Interviewer: We start with a 70-residue minibinder against a DUF3572 domain-containing protein from Paracoccus.

Target: MSFSTAAAEDLALQALVFLASDEEMVAQLLAASGIAPDALRQAARDPDFLRHVLDFLCEDDQRILAFAAQQSLRPEQVVSARTALAGPGSYGWQPD

Starting design: MSKSKKREILRRFREMAERGESPAAFFRILIGMEDEDAEEILEEFAEEEPGSDPEAIREFKAFLEIAEEQ

The predicted pose of the binder on its target:
Amino acid sequence: MSFSTAAAEDLALQALVFLASDEEMVAQLLAASGIAPDALRQAARDPDFLRHVLDFLCEDDQRILAFAAQQSLRPEQVVSARTALAGPGSYGWQPD
Amino acid sequence: MSKSKKREILRRFREMAERGESPAAFFRILIGMEDEDAEEILEEFAEEEPGSDPEAIREFKAFLEIAEEQ
Repeated sequence: MSFSTAAAEDLALQALVFLASDEEMVAQLLAASGIAPDALRQAARDPDFLRHVLDFLCEDDQRILAFAAQQSLRPEQVVSARTALAGPGSYGWQPD
Repeated sequence: MSKSKKREILRRFREMAERGESPAAFFRILIGMEDEDAEEILEEFAEEEPGSDPEAIREFKAFLEIAEEQ
């Protein structure tokens, strides 16, 4: 079963909030994203940033397992949500 | 935020909770508010809603605190 775009964005927002509860993981996300902490709320409204959040989660086994367990999902379901947002020709996050 | 606007948001949150809306639906509304308003709504909802998800509330409070740095 695949995610709709809306459902995948919802999961990504939950992932962002999950990451923010862990000082180390959120610091790593901010470093990878090139944004300051005070930009997180605005970034959370940007679908391209939400896609980046799922990419960030899926790049590390510890992150994806922790998030999947919290959501009562299998890791494959988190990857499926990323795929629904990534689409062909996706690029990494870039600040405007 | 006016008292009537706050009451309306809390009523909407209670209805959303009764429908079993995901935490993301609540988060989307909260991130569109000023930080002080979002914290006020979150604290009052957590006190009033016996079935609220305390893990999701705690996580979102941490998110707000990160966004307030700087």

How does it sit?

Designer: Every structure and binding effect here is computed, not measured. Binder helix 2 lies along target D10, L13, Q14 and V17 and reaches R41, A44 and R45. Helix 4 covers a largely nonpolar target patch including L16, A20, V26 and L40.

Interviewer: One candidate swaps A to Y at position 38, E to D at 55, R to H at 58 and E to D at 59. Would that help or hurt?

Designer: Binder A38 grazes target R41, E59 meets target S21 and hydrogen-bonds to Q70, and the others lack steady contacts. The set is predicted to hurt badly. No reliable pose emerges, and no single swap can be blamed.

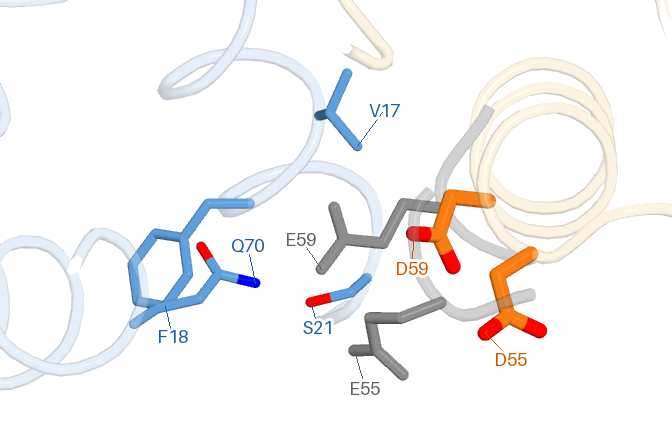
Binder swaps E to D at 55 and 59, with old side chains gray, new ones orange, and target V17, F18, S21 and Q70 blue. The close-ups each come from a single predicted structure, whose polar contacts are dashed; the text counts only contacts that most of the models share.

Interviewer: Binder R28 salt-bridges target D10, hydrogen-bonds to the E9 backbone and touches L13. Is R to Y at position 28 positive, negative or null?

Designer: Strongly negative for predicted affinity, with no dependable pose. The likely reason is that tyrosine has no positive charge to pair with target D10.

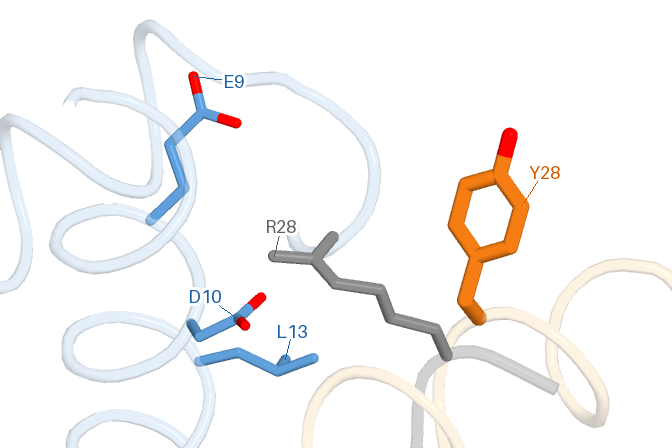
R to Y at 28, overlaid on the earlier pose, with target E9, D10 and L13.

Interviewer: Binder K3, in helix 1, has no steady target contact. Which way does binding move with K to E at position 3?

Designer: No real change is predicted. Glutamate finds no partner either, so the reversed charge is probably too remote to matter.

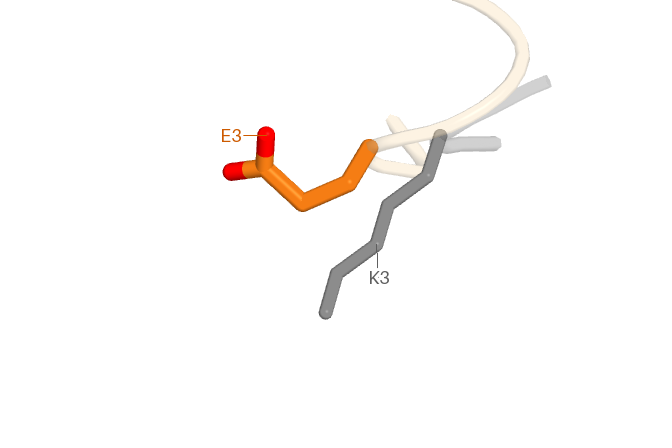
K to E at 3, with no target residue nearby.

Interviewer: Its neighbour S4 is also off the interface. Would S to E at position 4 help or hurt?

Designer: Neither, really, as modelled. No contact forms, and the starting design remains the running best.

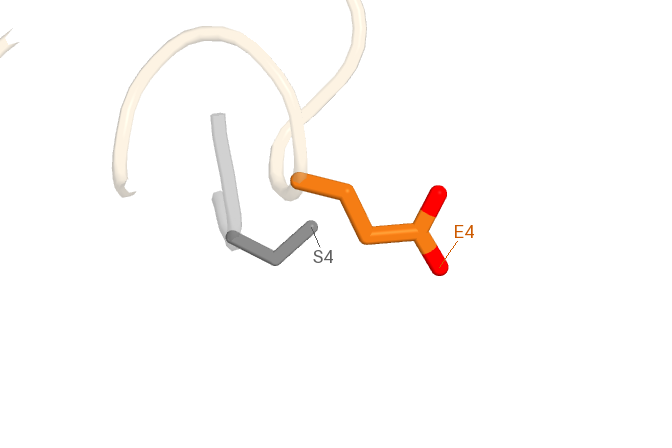
S to E at 4, with no target residue nearby.

Interviewer: What is the effect of F to Y at position 27, I to L at 31, D to L at 35 and E to Q at 69?

Designer: Binder F27 rests on target L13, Q14 and V17. Binder I31 touches target A44 and R45, and its backbone hydrogen-bonds to R41. Binder D35 salt-bridges that arginine, and E69 skims target P37.

The predicted effect is positive, making this the running best. Y27 keeps the same partners, L31 adds target L13 and lies against R41 without the hydrogen bond, L35 leans on target R41, and Q69 settles onto target P37. Binder L30 loses its backbone bond to target R41, and E59 leaves target S21. Better nonpolar fit may outweigh the lost polar bonds, but no swap can be credited alone.

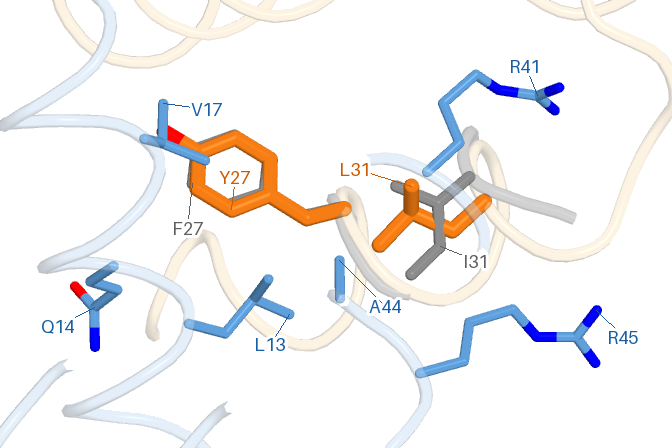
I to L at 31 and F to Y at 27, with target L13, Q14, V17, R41, A44 and R45.

Interviewer: Binder K5 makes no lasting target contact. Where does K to R at position 5 take binding?

Designer: Essentially nowhere, by prediction. Arginine keeps the charge and gains no partner, so lysine stays.

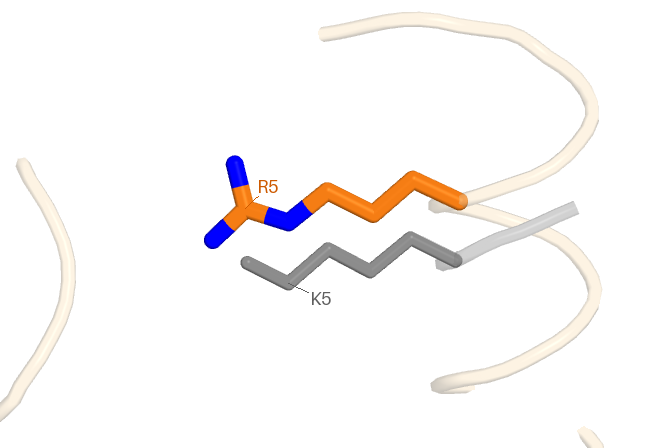
K to R at 5, with no target residue nearby.

Interviewer: Binder R28 still pairs with target D10 and touches L13. Would R to M at position 28 help or hurt?

Designer: It is predicted to hurt greatly, leaving no trustworthy pose. Methionine is long and flexible but, like tyrosine, neutral, which again suggests the charge matters.

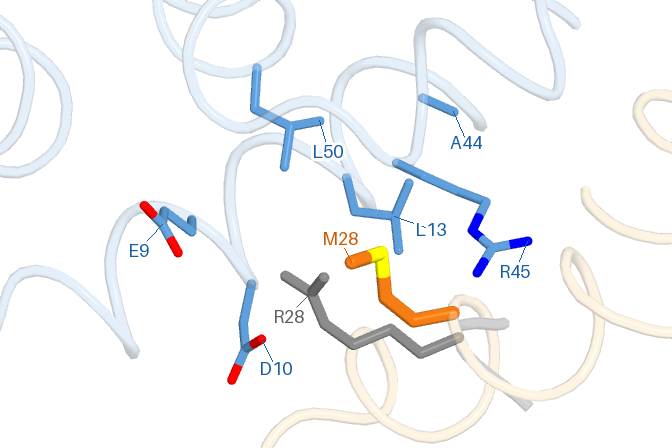
R to M at 28, with target residues including E9, D10 and L13.

Interviewer: Binder M16, in helix 1, has no stable target contact. Is M to A at position 16 positive, negative or null?

Designer: Positive in the prediction, and it joins the running best. Alanine has no steady contact either, so the contacts don't explain the gain.

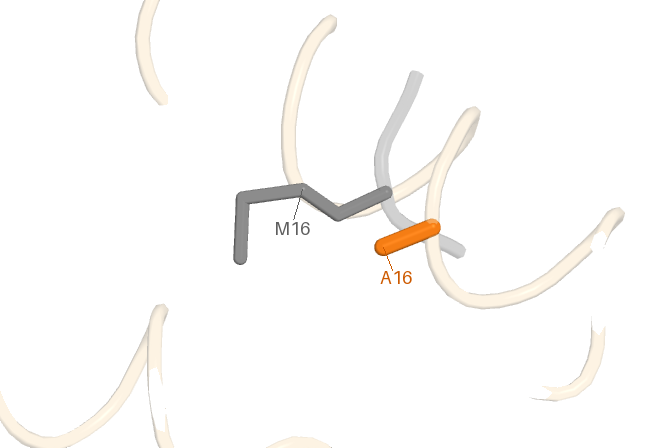
M to A at 16, with no target residue nearby.

Interviewer: Which direction does binding take with S to P at position 22, G to E at 32, P to E at 54 and E to Q at 59?

Designer: Binder S22 and E59 hydrogen-bond to target Q14 and Q70 respectively, G32 brushes target R45, and P54 has no steady partner. Predicted binding goes down. Both hydrogen bonds disappear, and binder L31 leaves target R45. Those losses may outweigh the gains: E32 salt-bridges target R45, Q59 meets target V17, F18 and S21, and binder A24 gains a backbone bond to target Q14.

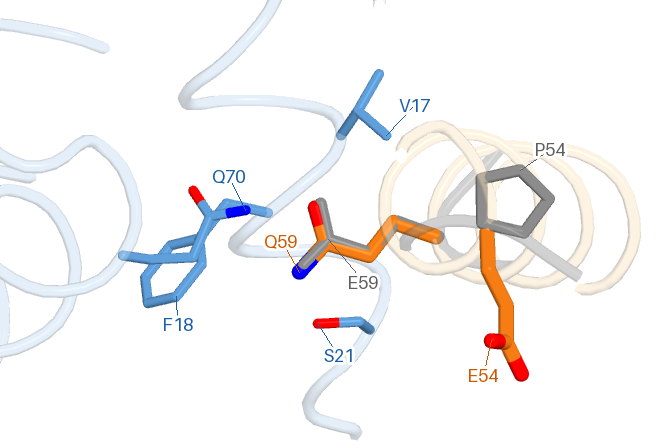
E to Q at 59 and P to E at 54, with target V17, F18, S21 and Q70.

Interviewer: Binder I66, in helix 4, nestles against target V26 and L40. Would I to V at position 66 help or hurt?

Designer: Help, as computed, so it is carried forward. Valine keeps both contacts, and binder A62 gains one with target S21. The smaller side chain may let the helix sit closer.

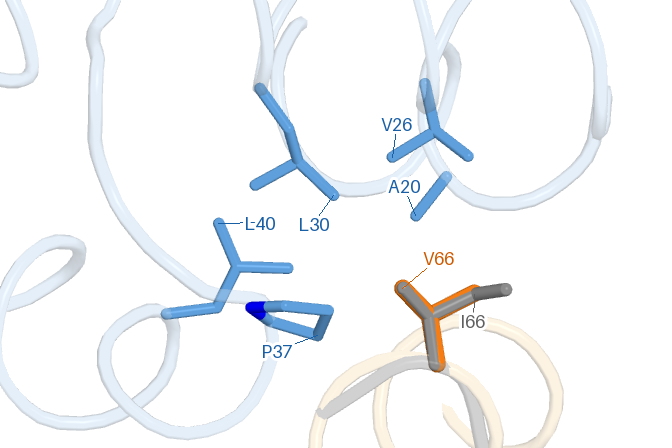
I to V at 66, with target residues including V26, P37 and L40.

Interviewer: What is the effect of Y to K at position 27, R to M at 28, E to I at 55 and A to I at 67?

Designer: Binder Y27 covers target L13 and V17, R28 pairs with target D10, E55 touches target Q70, and A67 meets target R41. The predicted effect is strongly negative, with no credible pose. Replacing R28 could suffice, given its effect alone, so this says little about the other swaps.

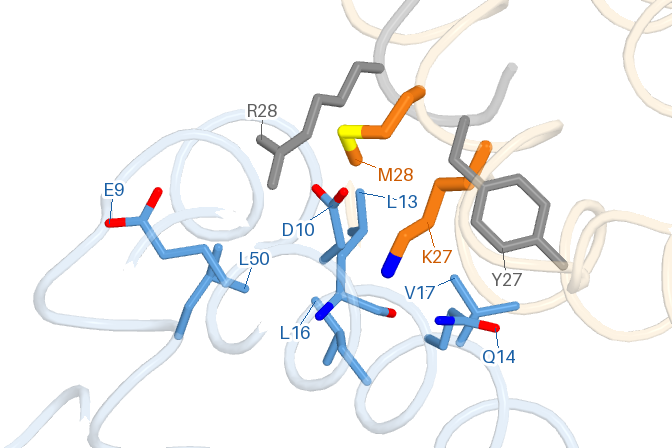
R to M at 28 and Y to K at 27, overlaid on the earlier pose, with target residues including D10, L13 and V17.

Interviewer: Binder K5 still has no steady partner. Does K to R at position 5 shift binding in this running best?

Designer: No shift to speak of is predicted. Arginine again stays off the interface and isn't kept.

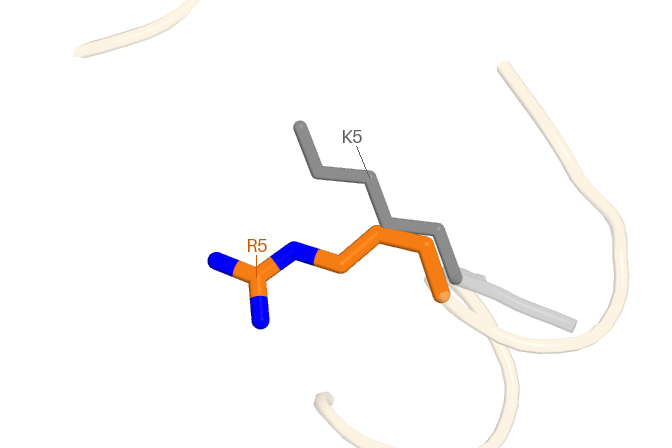
K to R at 5, with no target residue in view.

Interviewer: Would P to H at position 23, Y to L at 27, L to A at 35 and E to Q at 59 help or hurt?

Designer: Binder P23 touches target Q14, Y27 covers target L13 and V17, L35 meets target R41, and E59 bonds to target Q70. They are predicted to hurt severely. L27 and Q59 keep those partners and add others, but H23 and A35 hardly reach theirs. Binder L31 loses target R45, and L64 loses target R41. Looser packing around these arginines may contribute, although L31 regains its backbone bond.

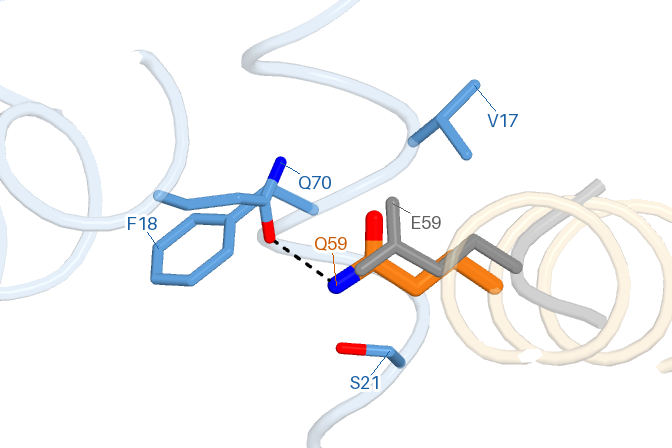
E to Q at 59, with target V17, F18, S21 and Q70.

Interviewer: Binder I9, in helix 1, lacks steady target contact. Is I to A at position 9 positive, negative or null?

Designer: Strongly negative, as modelled. Alanine is equally uninvolved, so the contacts offer no explanation. Isoleucine might support the binder's own fold.

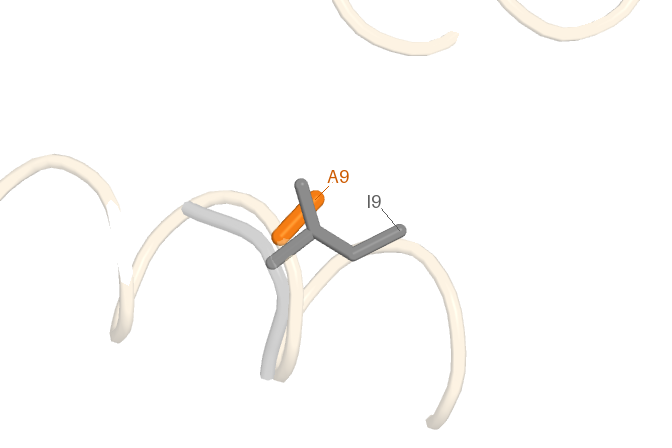
I to A at 9, with no target residue nearby.

Interviewer: Binder S22, in a loop, now only skims target Q14. Which way does binding go with S to P at position 22 alone?

Designer: Sharply downward, by prediction. Proline still skims target Q14, and binder A24 even gains a backbone bond to it. Contacts don't account for the drop; perhaps proline strains the loop entering helix 2.

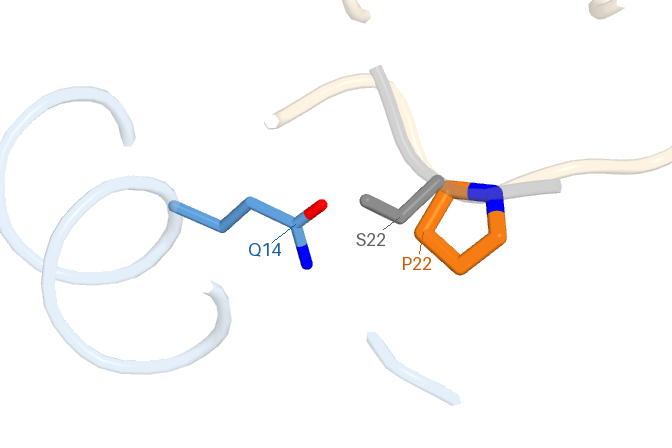
S to P at 22, with target Q14.

Interviewer: Binder Q69, near the chain's end, rests on target P37. Would Q to F at position 69 help or hurt?

Designer: Hurt, the prediction says. Phenylalanine only brushes target P37 and D38, and binder V66 loses target L40. The end of helix 4 may be seated less well.

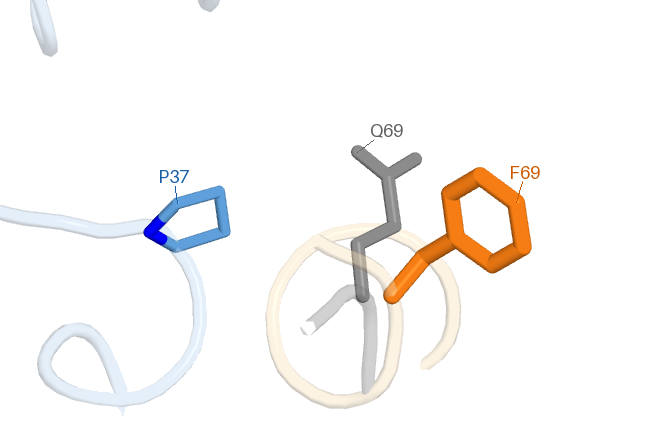
Q to F at 69, with target P37.

Interviewer: What is the effect of A to R at position 24, L to Y at 35, E to Q at 55 and E to V at 59?

Designer: Binder A24 touches target D10, L35 meets target R41, and both glutamates contact target Q70. The computed effect is strongly negative. R24 lies against target Q14 and Q71, V59 meets target V17 and S21, and Y35 and Q55 scarcely reach the old partners. Binder P23 loses target Q14, and L31 loses target R41 and A44, suggesting that helix 2 shifts.

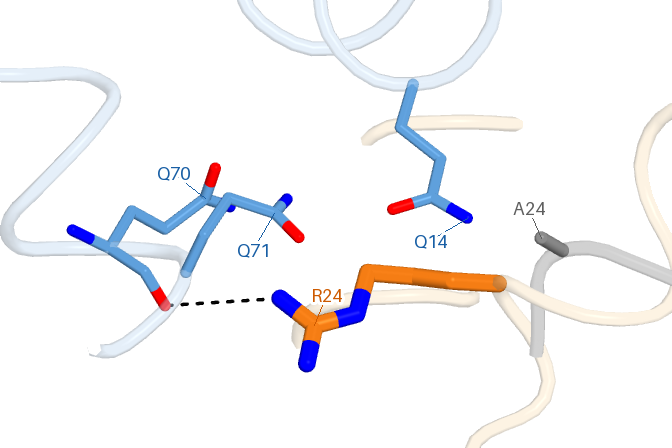
A to R at 24, with the old binder overlaid on the new pose, beside target Q14, Q70 and Q71.

Interviewer: With binder Q69 still against target P37, where does Q to P at position 69 take binding?

Designer: Steeply downward, as predicted. Proline only grazes target D38, and binder V66 again loses target L40. Those changes may outweigh new contacts along helix 4, including a hydrogen bond from binder E55 to target Q70.

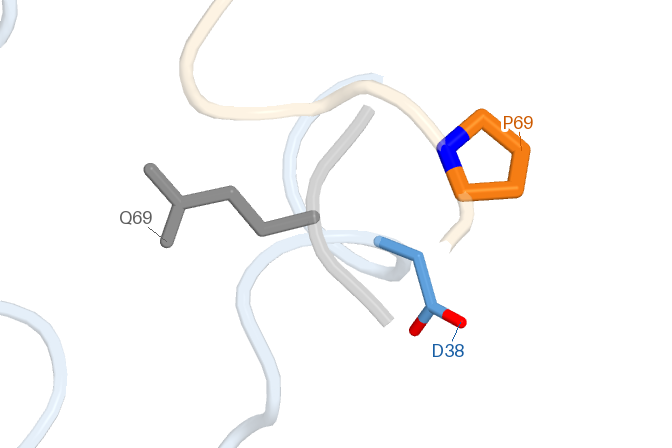
Q to P at 69, with the old binder overlaid on the new pose, beside target D38.

Interviewer: Which design is best overall?

Designer: The one carrying A16, Y27, L31, L35, V66 and Q69. It is predicted to bind far better than the start, with a confidently modelled interface.

Final design: MSKSKKREILRRFREAAERGESPAAFYRILLGMELEDAEEILEEFAEEEPGSDPEAIREFKAFLEVAEQQ

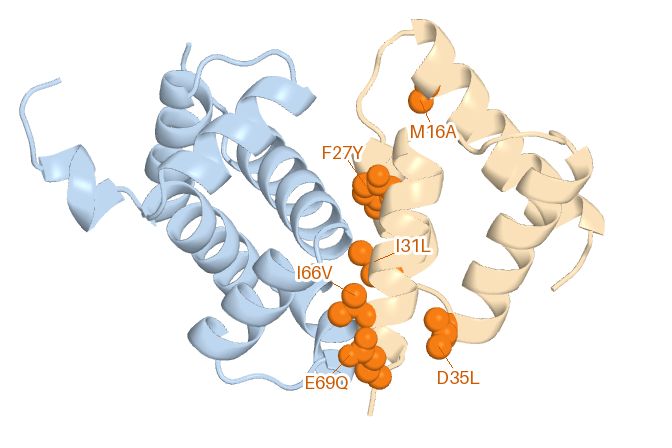
The final complex, with the target pale blue, the binder pale orange, and side chains changed from the start as orange spheres.

Interviewer: What does this target want from a binder?

Designer: On helix 2, the predictions favor arginine at 28 to pair with target D10, an aromatic at 27 over target L13 and V17, and compact P23 and A24. Binder leucines at 31 and 35 suit target R41, whose long side chain offers nonpolar surface, though they arrive as part of a group.

On helix 4, they favor nonpolar side chains: F60 on target V17, F63 among target L16, A20, L40 and R41, L64 and A67 against target R41, and valine over isoleucine at 66. Polar residues complete the interface, with binder E55 and E59 at target Q70, and Q69 on target P37.

They disfavor neutral replacements at binder position 28, proline at 22, and phenylalanine or proline at 69. Positions outside the interface count too: alanine is favored at 16 but strongly disfavored at 9.